Side-chain substitutions in a minibinder against a Symploca cupin domain

The target, a cupin domain-containing protein from an unclassified Symploca, presents a mixed surface: a tryptophan, a phenylalanine and several prolines lie among amides and charged groups. A binder must cover the nonpolar rings while leaving their polar neighbours either water or a new partner. The design examined here is a 76-residue minibinder that meets the site with its first and third helices. All structures and effects described are computed, and none is measured experimentally.

Target sequence: MNPDSRIVESDTLNWETWLPEQQTDRGNVFWKTIISSDRTVSQDLTLGLAVIPPGEALHPHQHDQSEVYYILEGTGVMFLGKNEHAVKTGTAIYMPGNALHSLKNTGSKPLQFLYVFATDSFADITYRFNSQAQSNS

Starting binder sequence: MSLKEEVMVLLEKLLELIEKEDSDEDDPEKEQLIRRVQSKIRNLEETDDENEIREIRQRANNVVERFLEYLKEKNQ

Predicted complex (target, then binder):
Amino acid sequence: MNPDSRIVESDTLNWETWLPEQQTDRGNVFWKTIISSDRTVSQDLTLGLAVIPPGEALHPHQHDQSEVYYILEGTGVMFLGKNEHAVKTGTAIYMPGNALHSLKNTGSKPLQFLYVFATDSFADITYRFNSQAQSNS
Amino acid sequence: MSLKEEVMVLLEKLLELIEKEDSDEDDPEKEQLIRRVQSKIRNLEETDDENEIREIRQRANNVVERFLEYLKEKNQ
Repeated sequence: MNPDSRIVESDTLNWETWLPEQQTDRGNVFWKTIISSDRTVSQDLTLGLAVIPPGEALHPHQHDQSEVYYILEGTGVMFLGKNEHAVKTGTAIYMPGNALHSLKNTGSKPLQFLYVFATDSFADITYRFNSQAQSNS
Repeated sequence: MSLKEEVMVLLEKLLELIEKEDSDEDDPEKEQLIRRVQSKIRNLEETDDENEIREIRQRANNVVERFLEYLKEKNQ
């Protein structure tokens, strides 16, 4: 296995956020891309670090790929379909493919979490946010 | 989107979130964060040099970290 780009120090990575036109639909979230095959020598898994500021949310969405969150800091409410669950440091959440989910920061501190997709690259992910969902078309 | 546009999006969102934080007291840390972001926005507006833009981005990343720490400490 090629060792290049396999060990990553996240404190050297750039913070990213949604484009302005996306923020209403998607929420106010910052993240760092840590492992993704378009940036690192890797396959089968991605890893990112996300932060939701107090009073903000990652709005309801779904994607084909299964995903895991692991809460590093803060508190909030995770929505999985119709169910809601309080989350805190150490909470892990598994989302099977196409599960509708969202995460709200209901605390006063940043809600920080790792997220992992079972795919080669974050570029593989098509996020479908709930603003697109109601085709009574 | 160009690198300059990406960094501006980050800085403008960061400024919005910092200003939104309620502070009923004199809060020099909040004021310092605001000034740091406003300075980066001005510097970014004044350059099209890609190396300078990357340096501004690095400093913007540092301000995000300071803002997150401010939020942790402010709310005990």

Each mutant is made from, and compared with, the best design so far, called the parent. Substitutions are always in the binder.

Q76A shortens the C-terminal glutamine, which only grazes target K109. Predicted affinity is essentially unchanged, and the parent stays. The alanine has no lasting contact with the target, suggesting that the glutamine contributes little.

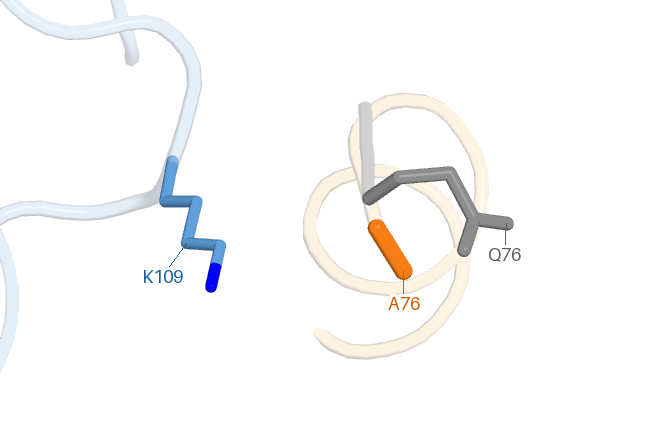
Q76A beside target K109, with the old side chain in gray, the new one in orange and the target in blue. Throughout, dashed lines are the polar contacts of just the one model drawn; the text counts only contacts that most of the models share.

L17F+Q76I enlarges a helix 1 leucine that rests on target F30 and E56, and again replaces the terminal glutamine. This mutant is predicted to bind worse and is set aside. Binder F17 additionally reaches target N28 and P53, but binder K13 stops packing against N28, while I76 remains peripheral. The new ring may crowd the lysine, although neither substitution is tested alone.

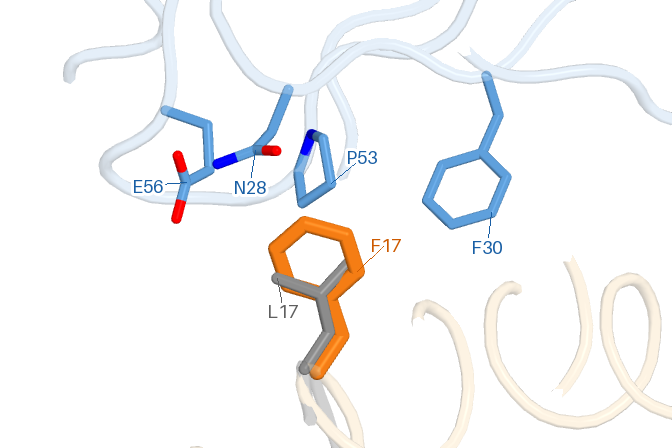
L17F among target N28, F30, P53 and E56.

K13E+Q58E+L68M alters both contacting helices. In helix 1, K13 hydrogen-bonds to target Q23 and N28 and lies against F30. In helix 3, Q58 has no regular partner, and L68 sits on target W15, V51 and P110. The result is a large predicted loss. M68 keeps the leucine's contacts and E58 stays off the target, but E13 loses the hydrogen bond to target N28. The charge reversal is a plausible cause, though the three effects cannot be separated.

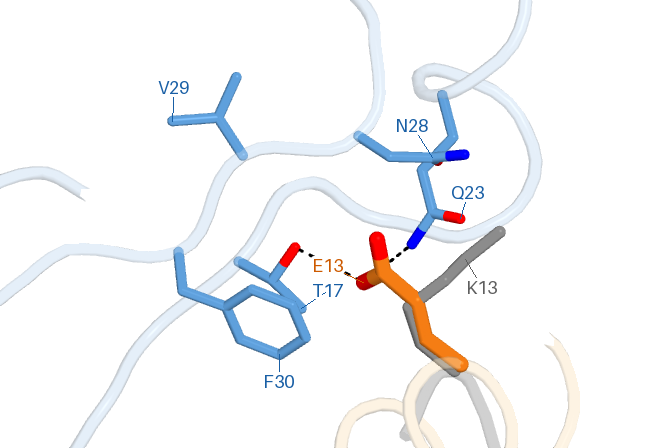
K13E with target T17, Q23, N28, V29 and F30.

N61F replaces a helix 3 asparagine that lies against target N14 and W15, hydrogen-bonding to N14 and to the W15 backbone. Predicted affinity is far lower, and no reliable binding arrangement emerges. A bulky phenyl ring can form neither hydrogen bond, which probably leaves these polar groups unsatisfied.

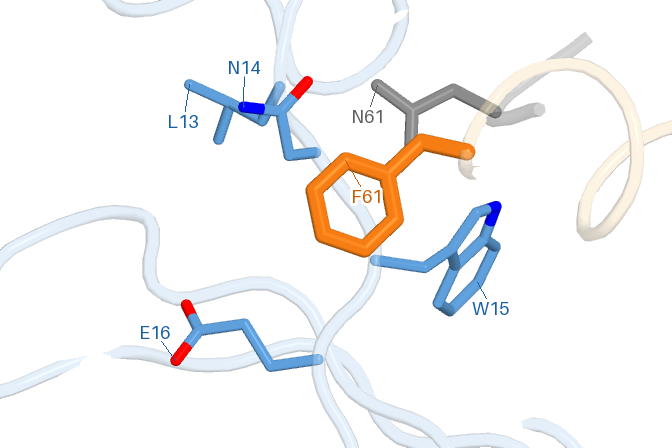
N61F beside target L13, N14, W15 and E16.

K13E+L17M+V64I changes the lysine bonded to target Q23 and N28, the leucine on target F30 and E56, and a helix 3 valine on target W15. The mutant is expected to be a much weaker binder. Its placement is too uncertain to interpret, though the recurrence of K13E adds to the suspicion against glutamate there.

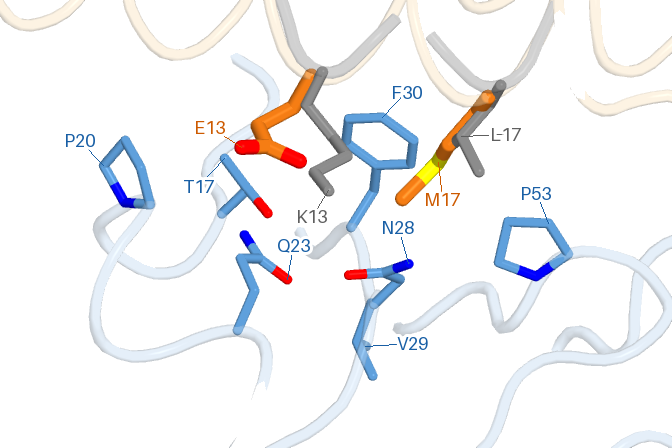
K13E and L17M near target Q23, N28, F30 and P53.

L10W+K20Y+K72A enlarges a helix 1 leucine touching target F30 and removes the salt bridges from binder K20 to target E56 and from binder K72 to target E73. It is predicted to bind far worse. The complex is poorly defined, and either crowding by tryptophan or the missing charge pairs could be responsible.

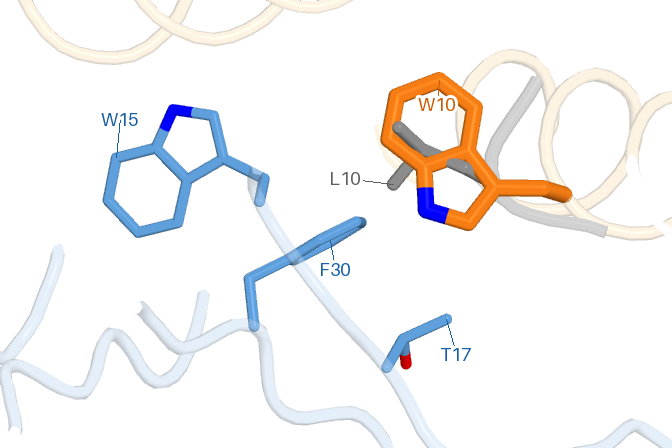
L10W with target W15, T17 and F30.

L10E puts an acid in place of the same leucine on target F30. A large predicted loss follows, with no dependable model of the complex. The likely cost is that of giving up nonpolar packing and stripping water from a carboxylate beside an aromatic ring.

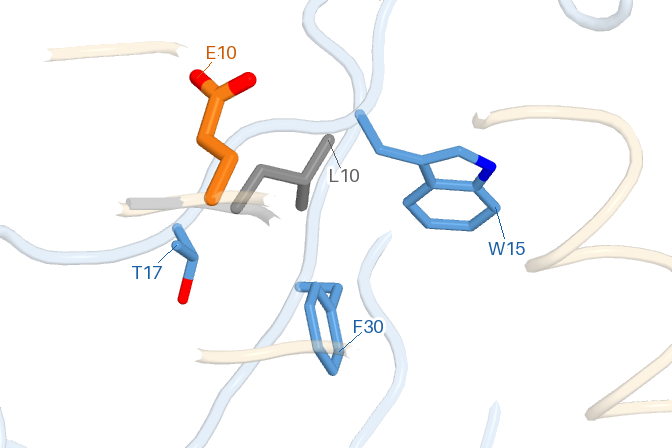
L10E, superimposed on the parent's pose, with target W15, T17 and F30.

V64T exchanges a methyl group for a hydroxyl on the valine touching target W15. Predicted affinity is lower, so the starting design remains the parent. Threonine still touches W15 and has nearly the same shape, which points to polarity as the problem.

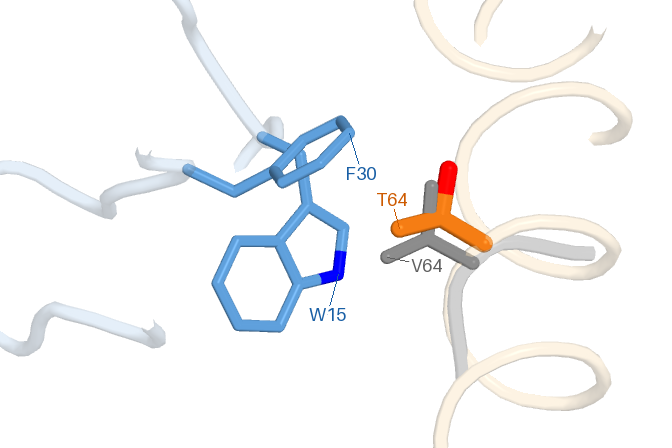
V64T beside target W15 and F30.

V64M gives the same position on target W15 a longer, flexible side chain. This mutant is expected to be a stronger binder and becomes the parent. Methionine keeps the W15 contact and extends to target F30, so it probably helps by covering both rings with one nonpolar chain.

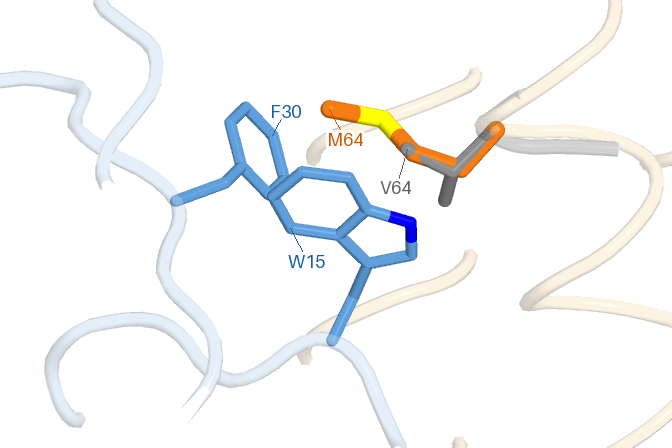
V64M beside target W15 and F30.

V9T introduces a hydroxyl at a helix 1 valine that leans on target P20. Predicted binding is about the same, and the substitution is not kept. Threonine retains the P20 contact, and this position appears more tolerant of polarity than position 64.

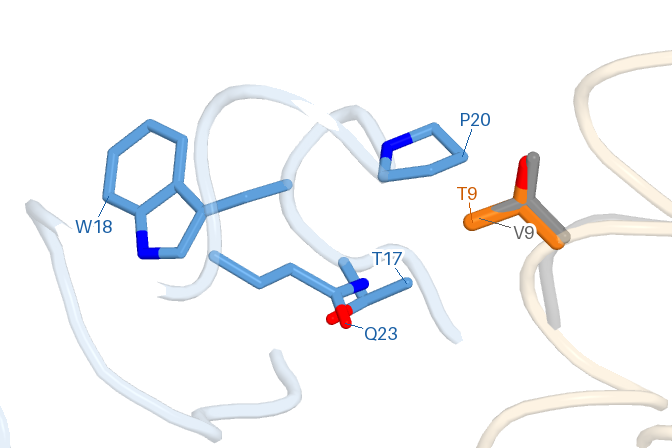
V9T with target T17, W18, P20 and Q23.

V9T+N75A repeats that substitution beside target P20 and shortens an asparagine at the end of helix 3 that hydrogen-bonds to the backbone of target S108. The pair yields a predicted gain, and both are carried forward. T9 still touches target P20, while A75 gives up the hydrogen bond and nestles against target S108 and K109. Because V9T alone is neutral, N75A probably makes the difference, by itself or together with T9. Alanine favors a helix and may fit this target loop more closely.

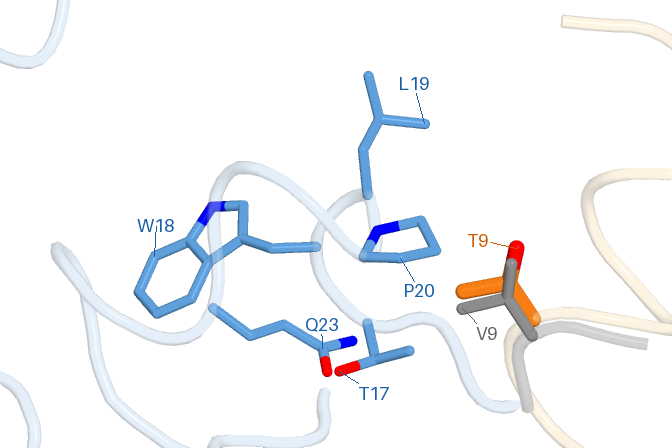
V9T with target T17, W18, L19, P20 and Q23.

M1K+E65R+L68K introduces three basic residues. In the parent, the N-terminal M1 touches target L19, E65 in helix 3 hydrogen-bonds to target W15 and pairs with target K32, and L68 covers target W15, V51 and P110. Predicted affinity is much lower, and the mutant cannot be placed reliably. Arginine may repel K32, and lysine at 68 would bring charge into a nonpolar patch, but their separate effects are unknown.

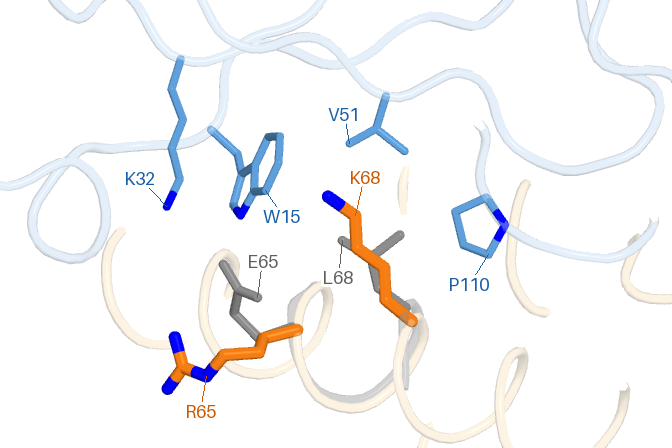
E65R and L68K, superimposed on the parent's pose, with target W15, K32, V51 and P110.

K72H replaces the helix 3 lysine that pairs with target E73 and lies on P110. There is no appreciable change in predicted affinity, and the lysine stays. Histidine loses the P110 contact but hydrogen-bonds to E73, which may compensate for the salt bridge.

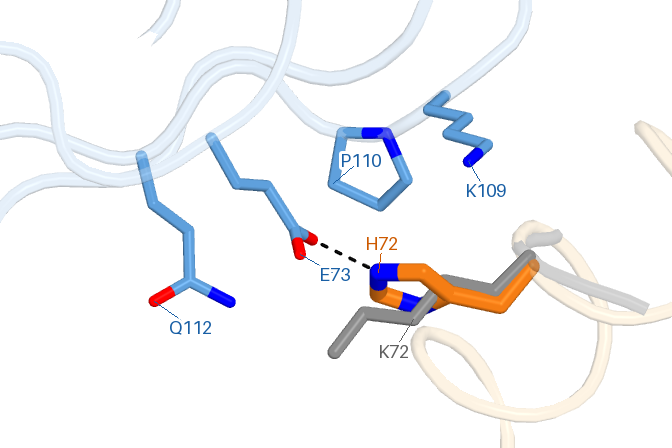
K72H among target E73, K109, P110 and Q112.

E12Q+K13V+L17S remodels helix 1, where E12 has no consistent target contact, K13 bonds to target Q23 and N28, and both K13 and L17 touch target F30. The mutant is predicted to bind better and becomes the parent. Q12 now meets target P20, V13 fits against target T17, P20, Q23 and F30, and S17 hydrogen-bonds to target N28 while still touching F30. Binder T9 also gains contact with target L19, and binder L14 with F30. The smaller residues may let the helix settle closer, with serine taking over the lysine's bond to N28, but no single substitution can be credited.

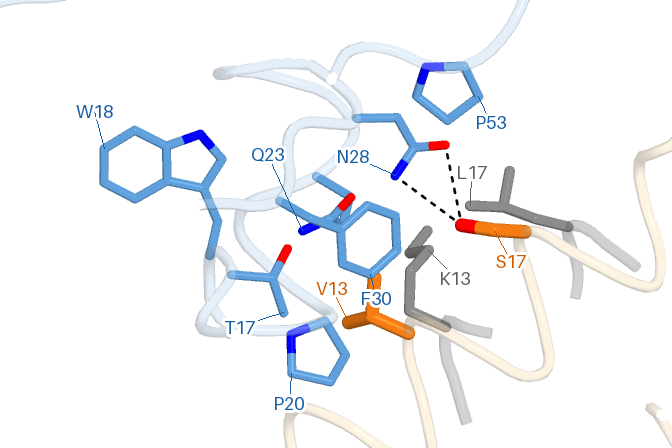
K13V and L17S with target T17, P20, Q23, N28 and F30.

L14I+K20I+N61R changes the leucine newly touching target F30, the lysine paired with target E56, and the asparagine bonded to target N14 and W15. The predicted loss is large, and no trustworthy complex is obtained. Given the N61F result, removing the asparagine is a likely cause, though the other substitutions may contribute.

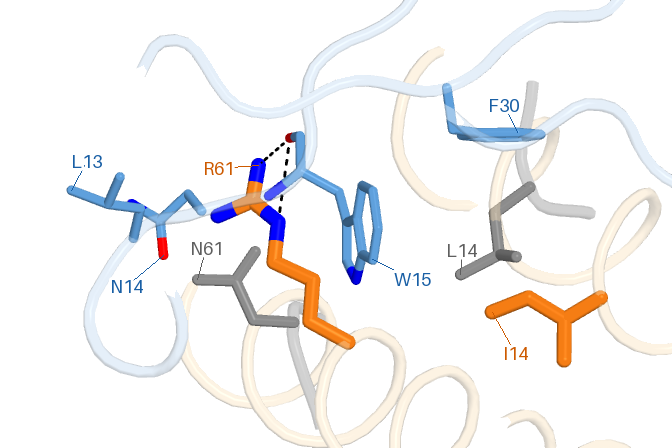
N61R and L14I with target L13, N14, W15 and F30.

E65D shortens the acid that rests on and hydrogen-bonds to target W15 and pairs with target K32. It is expected to bind about as well as the parent, which is retained. Aspartate keeps only the hydrogen bond to W15, suggesting that the salt bridge is dispensable.

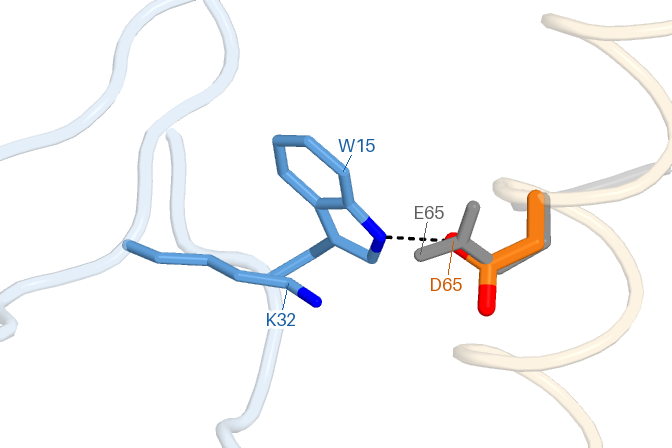
E65D beside target W15 and K32.

The best design carries V9T+E12Q+K13V+L17S+V64M+N75A. Its predicted affinity is far higher than that of the starting design, and its interface is modelled with confidence.

Final binder sequence: MSLKEEVMTLLQVLLESIEKEDSDEDDPEKEQLIRRVQSKIRNLEETDDENEIREIRQRANNVMERFLEYLKEKAQ

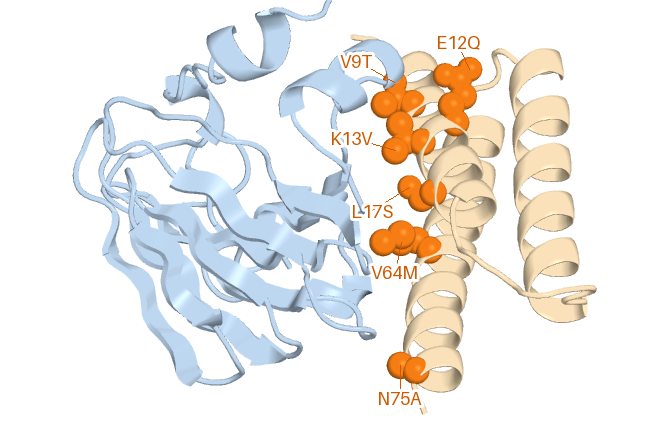
The final complex, with the target in pale blue, the binder in pale orange and the substituted side chains as orange spheres.

The predictions favor a nonpolar cover over target W15 and F30, supplied by binder L10, V13, L14, M64 and L68, with a side chain at 64 long enough to reach both rings. Around it they favor compact hydrogen-bonding groups: asparagine at 61 for target N14 and the W15 backbone, either acid at 65 for W15, and serine at 17 for target N28 when accompanied by binder Q12 and V13. Toward the edges, alanine suits position 75, and positions 9, 72 and 76 tolerate threonine, histidine and alanine, respectively.

The clearest things to avoid are an acid at 10, a hydroxyl at 64 and an aromatic ring at 61. Glutamate at 13, bulky rings at 10 or 17, basic residues at 65 and 68, and removal of the salt bridge from binder K20 to target E56 also accompany predicted losses, although that evidence comes only from combined substitutions.